# Side-chain swaps in a minibinder against a tail assembly chaperone

The target is a tail assembly chaperone from unclassified Caudoviricetes.

Target sequence: MVSMSEEIEINEGDLIVPAPADFDMFDMLSGVSYPEDTVTVALNEKAAYELAHLEQDILNYRSENEEPDEAVLAEYQSQLEEIVKRIEASKMTFHLRGVSDDLISSAGDIAEEKFKDRKLNQKAADGRIVKYLPEGEKMAYLRYLNAVTYSMHITKFVRHSDGAERVSPNADEIAAFMDKAPDAAKQKLVRAIQELRVAAANYEASLDEGFFQKS

Starting minibinder: SIREKIEDMFERFEELGDEPAYLYFIGKLERLLEALDDGVDEDDEAFEDDFDFIEDFLEVVEEERR

Every structure here is modelled, and every verdict on binding is a prediction drawn from those models rather than a measurement.

1. The swap E45R, in binder helix 3, ranks about the same as the starting design, which remains the template, the best design so far and the base for the next swap. Glu45 lies against the target's Arg128 and forms a salt bridge with it. Arg45 keeps the contact but brings like charges together. Since the reversal goes unpunished, the original bridge probably contributes little, as is common for charge pairs exposed to water.

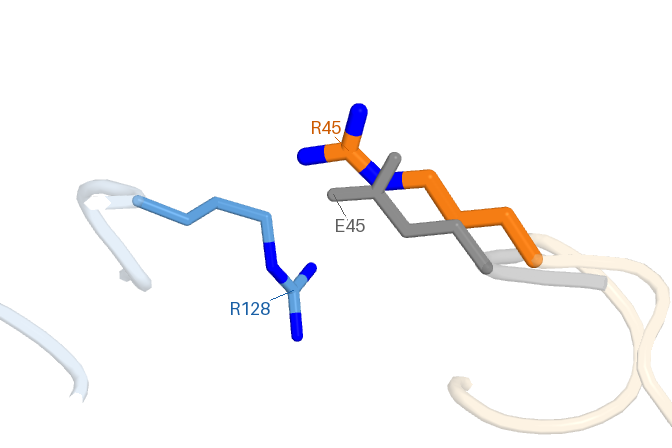
E45R beside target Arg128, with the old side chain in gray, the new one in orange and the target in blue. The close-ups each come from a single predicted structure, whose polar contacts are dashed; some don't hold up in repeat predictions, and the text doesn't count them.

2. F57D, also in helix 3, is predicted to impair binding. Phe57 rests against the target's Lys138 and Tyr141, whereas the Asp57 design cannot be placed reliably on the target. A short, charged side chain is likely a poor substitute for a broad nonpolar ring, even with a lysine nearby. The template keeps Phe57.

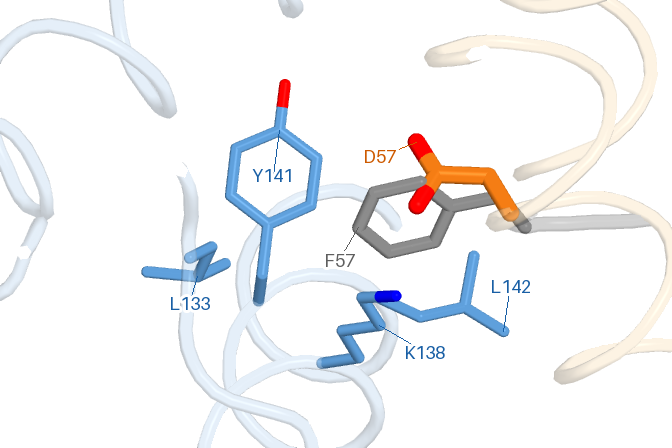
F57D laid onto the template's pose, with target Leu133, Lys138, Tyr141 and Leu142.

3. With D49E in helix 3, the predicted effect is neutral. Asp49 forms a salt bridge with target Arg128, while the longer Glu49 only grazes target Lys131. Elsewhere, binder Leu23 meets target Asp101, binder Glu19 loses its hydrogen bond to target Asn146, and binder Pro20 leaves target Thr149. These shifts may be minor or may offset one another, and the swap is not kept.

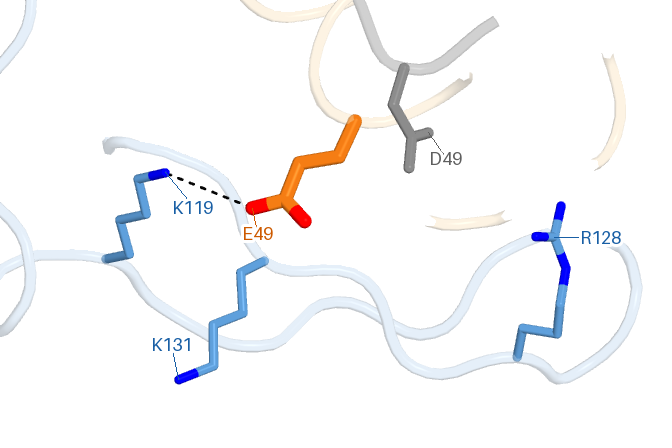
D49E with target Lys119, Arg128 and Lys131.

4. L23Y, in helix 2, leaves the ranking essentially unchanged. Leucine and tyrosine both lean on the target's Arg197, so the larger ring finds no new partner. The salt bridge from binder Asp56 to target Lys138 disappears without an evident net cost. Leu23 stays in the template.

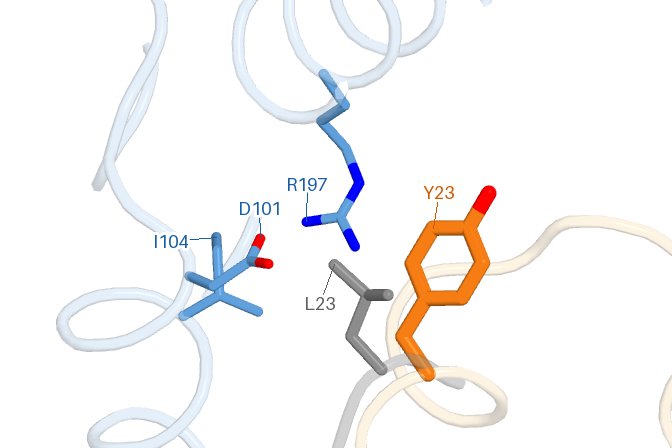
L23Y with target Asp101, Ile104 and Arg197.

5. E48L, in helix 3, brings a predicted gain. Neither Glu48 nor Leu48 touches the target consistently in this comparison, so direct contact does not explain the result. Binder Asp56 now lies against target Lys138 and binder Phe57 reaches target Leu133, while binder Glu45 stops packing against target Arg128. Leucine favors helices and removes a charge from a very acidic stretch, which may steady helix 3 or adjust how it sits. This design becomes the template.

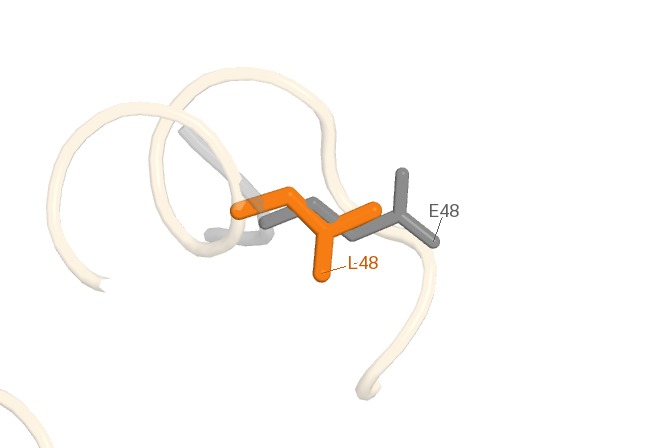
E48L, with no target residue near enough to be drawn.

6. The A21L design, altered in helix 2, ranks far worse. Ala21 sits against the target's Leu145 and makes a backbone hydrogen bond to its Asn146. With leucine, the model finds no dependable bound arrangement. The binder's backbone comes very close to the target here, probably leaving room for a methyl group and little more. Ala21 is retained.

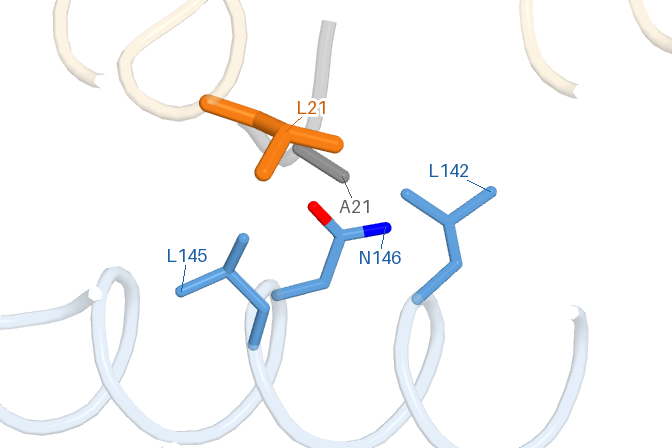
A21L with target Leu142, Leu145 and Asn146.

7. For D56N in helix 3, the predicted effect is negative. In the template, Asp56 touches the target's Lys138, but the variant's placement is too uncertain for its contacts to be read. Asparagine has nearly the same shape without the charge, which suggests that attraction to the lysine matters even when no salt bridge is modelled. The swap is dropped.

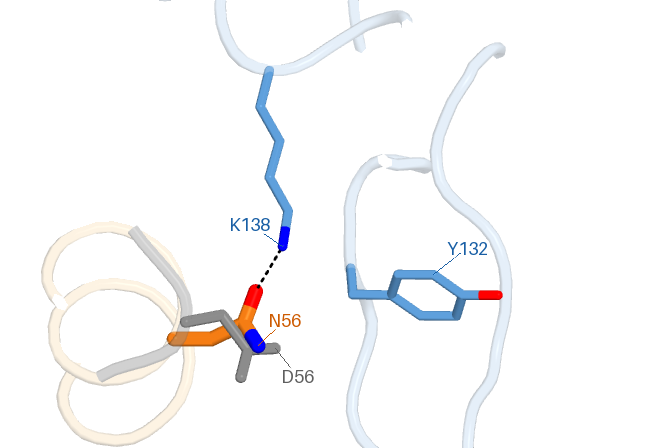
D56N with target Tyr132 and Lys138.

8. F57L ranks level with the template. Phe57 lies among the target's Leu133, Lys138, Tyr141 and Leu142, and leucine keeps all of these except Leu133. Binder Phe53 picks up that contact and binder Val61 meets target Leu142, while the hydrogen bond from binder Glu19 to target Asn146 is lost. An aromatic ring thus seems optional at position 57 if the side chain stays hydrophobic. The template is unchanged.

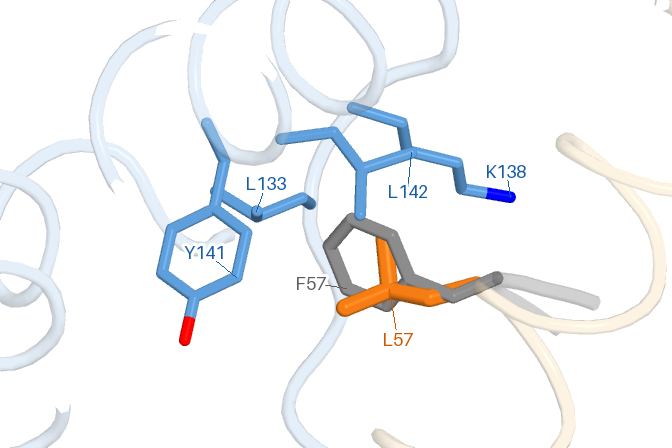
F57L with target Leu133, Lys138, Tyr141 and Leu142.

9. F57Y gives a predicted loss. Phenylalanine's packing against target Leu133, Lys138, Tyr141 and Leu142 gives way to a complex that cannot be modelled with confidence. Tyrosine adds only a hydroxyl, which may crowd the site or be buried without a hydrogen-bond partner. Taken with the aspartate and leucine designs, this points to a preference for nonpolar side chains, and Phe57 stays.

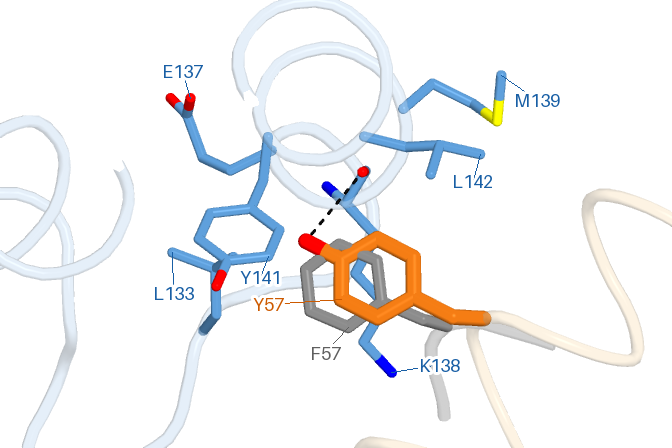
F57Y with target Leu133, Glu137, Lys138, Met139, Tyr141 and Leu142.

10. With E19P, in the loop before helix 2, the modelled interface deteriorates sharply. Glu19 hydrogen-bonds to the target's Asn146, and the proline design has no trustworthy placement. That bond vanishes in designs 3 and 8 without a drop in rank, so its loss is unlikely to be the whole cause. More plausibly, a rigid proline directly before binder Pro20 distorts the entry into the helix. Glu19 is kept.

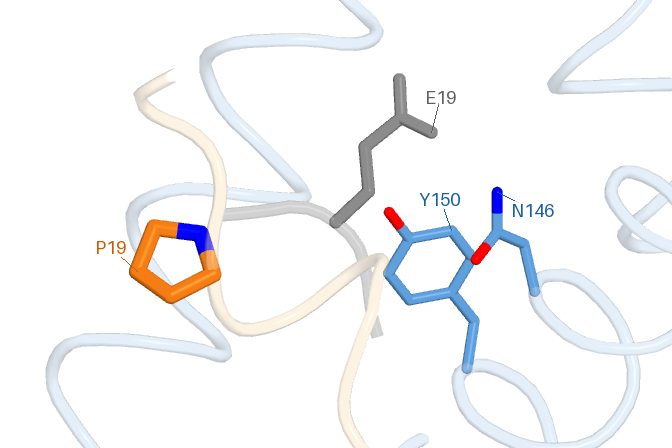
E19P laid onto the template's pose, with target Asn146 and Tyr150.

11. D49Y, in helix 3, ranks worse. Asp49 pairs with the target's Arg128, while the tyrosine design settles into no clear position on the target. Glutamate gives up the same salt bridge at no apparent cost, so the trouble may be the ring's bulk or the removal of negative charge near basic target residues. The template holds on to Asp49.

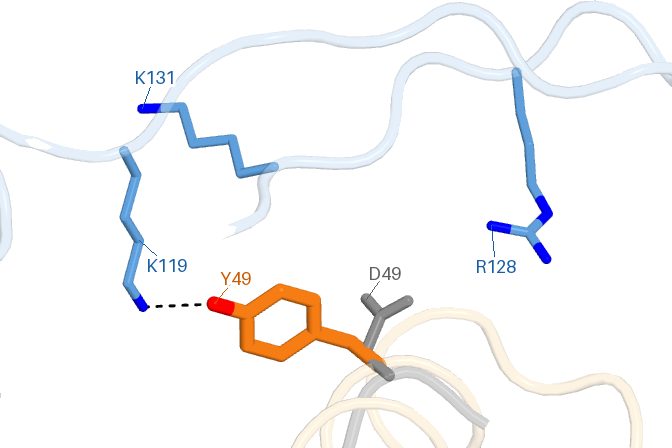
D49Y with target Lys119, Arg128 and Lys131.

12. V60F, in helix 3, produces a large predicted gain. Val60 touches the target's Lys138 and Met139, and Phe60 keeps both while extending to its Glu135 and Leu142. Binder Phe53 also gains target Lys119 and Leu133, and binder Pro20 gains target Asn146, though binder Asp56 no longer packs against Lys138. The ring appears to cover a surface that valine is too short to span, made of hydrophobic side chains and the carbon stems of charged ones. This design is the new template.

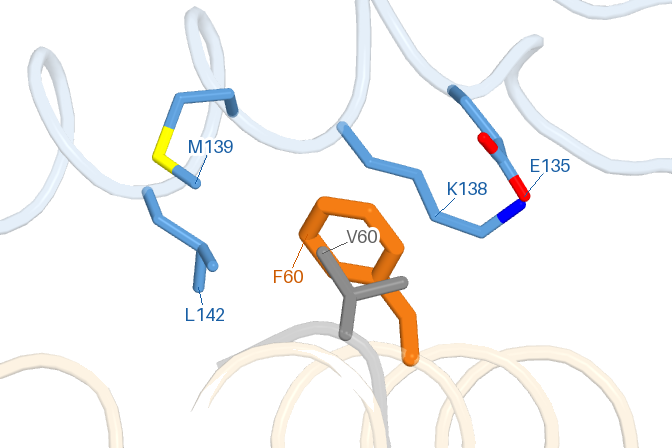
V60F with target Glu135, Lys138, Met139 and Leu142.

13. P20F, at the start of helix 2, is predicted to impair binding. Pro20 nestles against the target's Asn146, Thr149 and Tyr150. Phe20 gives up Asn146 and adds the target's His153, Ile193, Gln194 and Arg197. Touching more of the target does not guarantee a better fit: proline may be valuable for its compact shape and for fixing the backbone where the helix begins. Pro20 remains.

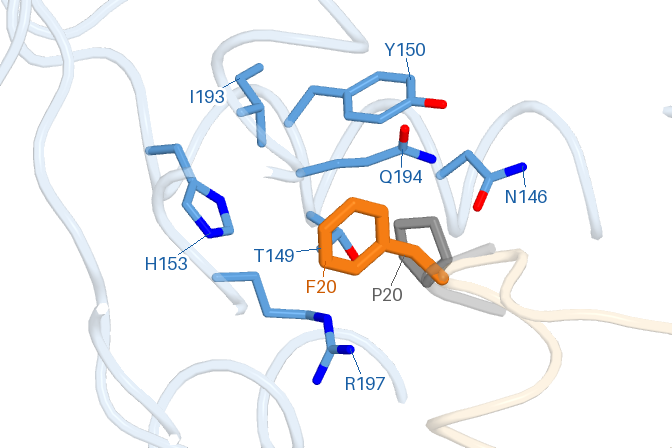
P20F with target Asn146, Thr149, Tyr150, His153, Ile193, Gln194 and Arg197.

14. With Y24N in helix 2, the modelled interface improves. Tyr24 lies against the target's Gly108 and Leu145, whereas Asn24 touches only Leu145, and a salt bridge appears between binder Lys28 and target Glu112. Removing the bulky ring may let the helix settle so that the lysine, one turn along, reaches its partner. The swap joins E48L and V60F in the template.

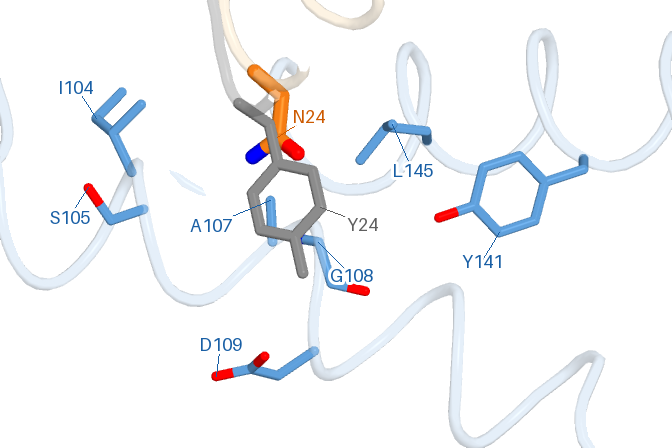
Y24N with target Ile104, Ser105, Ala107, Gly108, Asp109, Tyr141 and Leu145.

15. A21L, now made on the updated template, gives a large predicted loss. Leu21 still touches target Leu145, but the backbone hydrogen bond to target Asn146 is gone, and binder Pro20 comes away from target Asn146 and Tyr150. Binder Lys28 gains contact with target Gly108, and both it and binder Arg31 form salt bridges with target Asp109, yet these do not compensate. The extra bulk seems to pry the start of helix 2 off the target, which would also fit design 6. Ala21 stays.

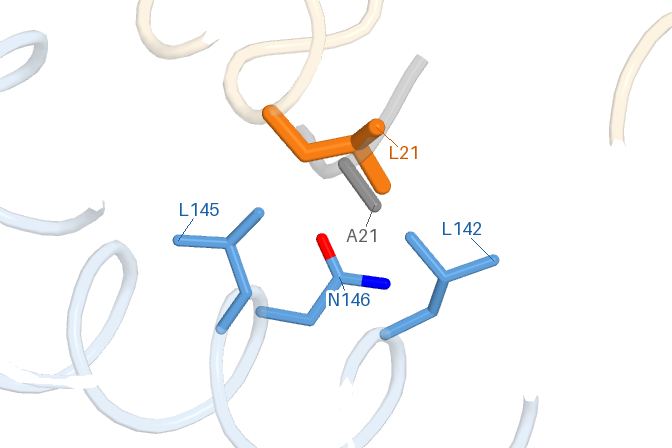
A21L on the updated template, with target Leu142, Leu145 and Asn146.

16. F60I ranks worse than the template. Ile60 retains the target's Glu135, Lys138 and Met139 but misses its Leu142, as valine does. The salt bridges from binder Lys28 to target Glu112 and from binder Asp56 to target Lys138 are also lost. Hydrophobic character alone seems insufficient here, and the ring's reach and flat face likely matter. Phe60 is kept.

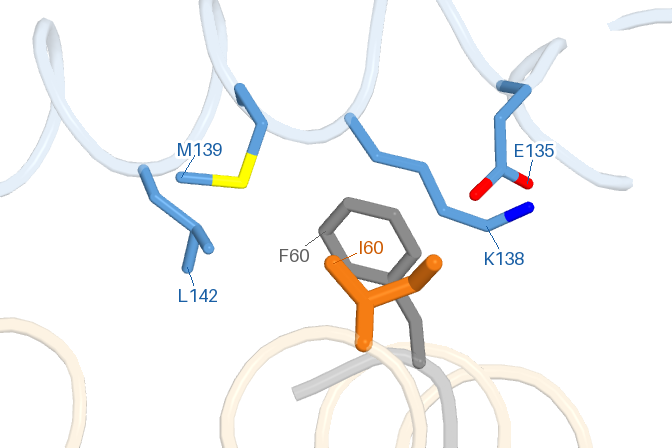
F60I with target Glu135, Lys138, Met139 and Leu142.

17. F57M makes no appreciable difference to predicted binding. Met57 holds the target's Lys138 and Leu142 but lets go of its Leu133 and Tyr141, while binder Phe25 takes up contact with Tyr141. As with leucine, a nonpolar replacement is tolerated, perhaps because another binder residue covers part of the vacated surface. The template does not change.

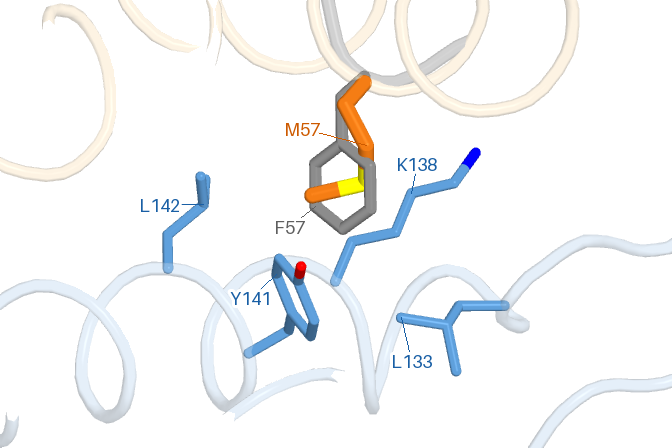
F57M with target Leu133, Lys138, Tyr141 and Leu142.

The best design overall is design 14, carrying Y24N+E48L+V60F. It ranks far better than the start, and its interface is predicted with confidence.

Final sequence: SIREKIEDMFERFEELGDEPAYLNFIGKLERLLEALDDGVDEDDEAFLDDFDFIEDFLEFVEEERR

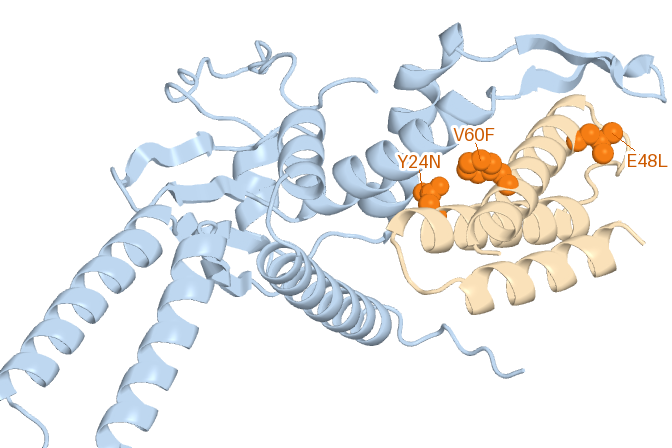
The whole final complex, with the target in pale blue, the binder in pale orange and the side chains of Y24N+E48L+V60F as orange spheres.

The predictions favor a binder that lays a hydrophobic face of helix 3, formed by Phe53, Phe57 and Phe60, over the target's Leu133, Lys138, Met139, Tyr141 and Leu142. Position 60 does best with phenylalanine, which reaches target Leu142 where valine and isoleucine fall short. Position 57 accepts phenylalanine, leucine or methionine, while aspartate and tyrosine rank worse.

On helix 2, the predictions favor compact side chains against the target's Leu145, Asn146, Thr149 and Tyr150: proline at 20, alanine at 21 with its backbone hydrogen bond, and asparagine over tyrosine at 24. The swaps most worth avoiding are leucine at 21 and proline at 19 in the preceding loop.

Polar contacts surround this packing. In the final model, binder Lys28, Asp52 and Asp56 form salt bridges with target Glu112, Arg128 and Lys138, respectively, and binder Asp18 hydrogen-bonds to target Gln194. The predictions favor keeping acidic side chains at 49 and 56, while position 45 tolerates a charge reversal. Leucine is preferred to glutamate at 48 and touches target Arg128 in the final model, though its benefit may be indirect. Extra contacts elsewhere are not predicted to pay off when they come at the cost of the close fit at the start of helix 2.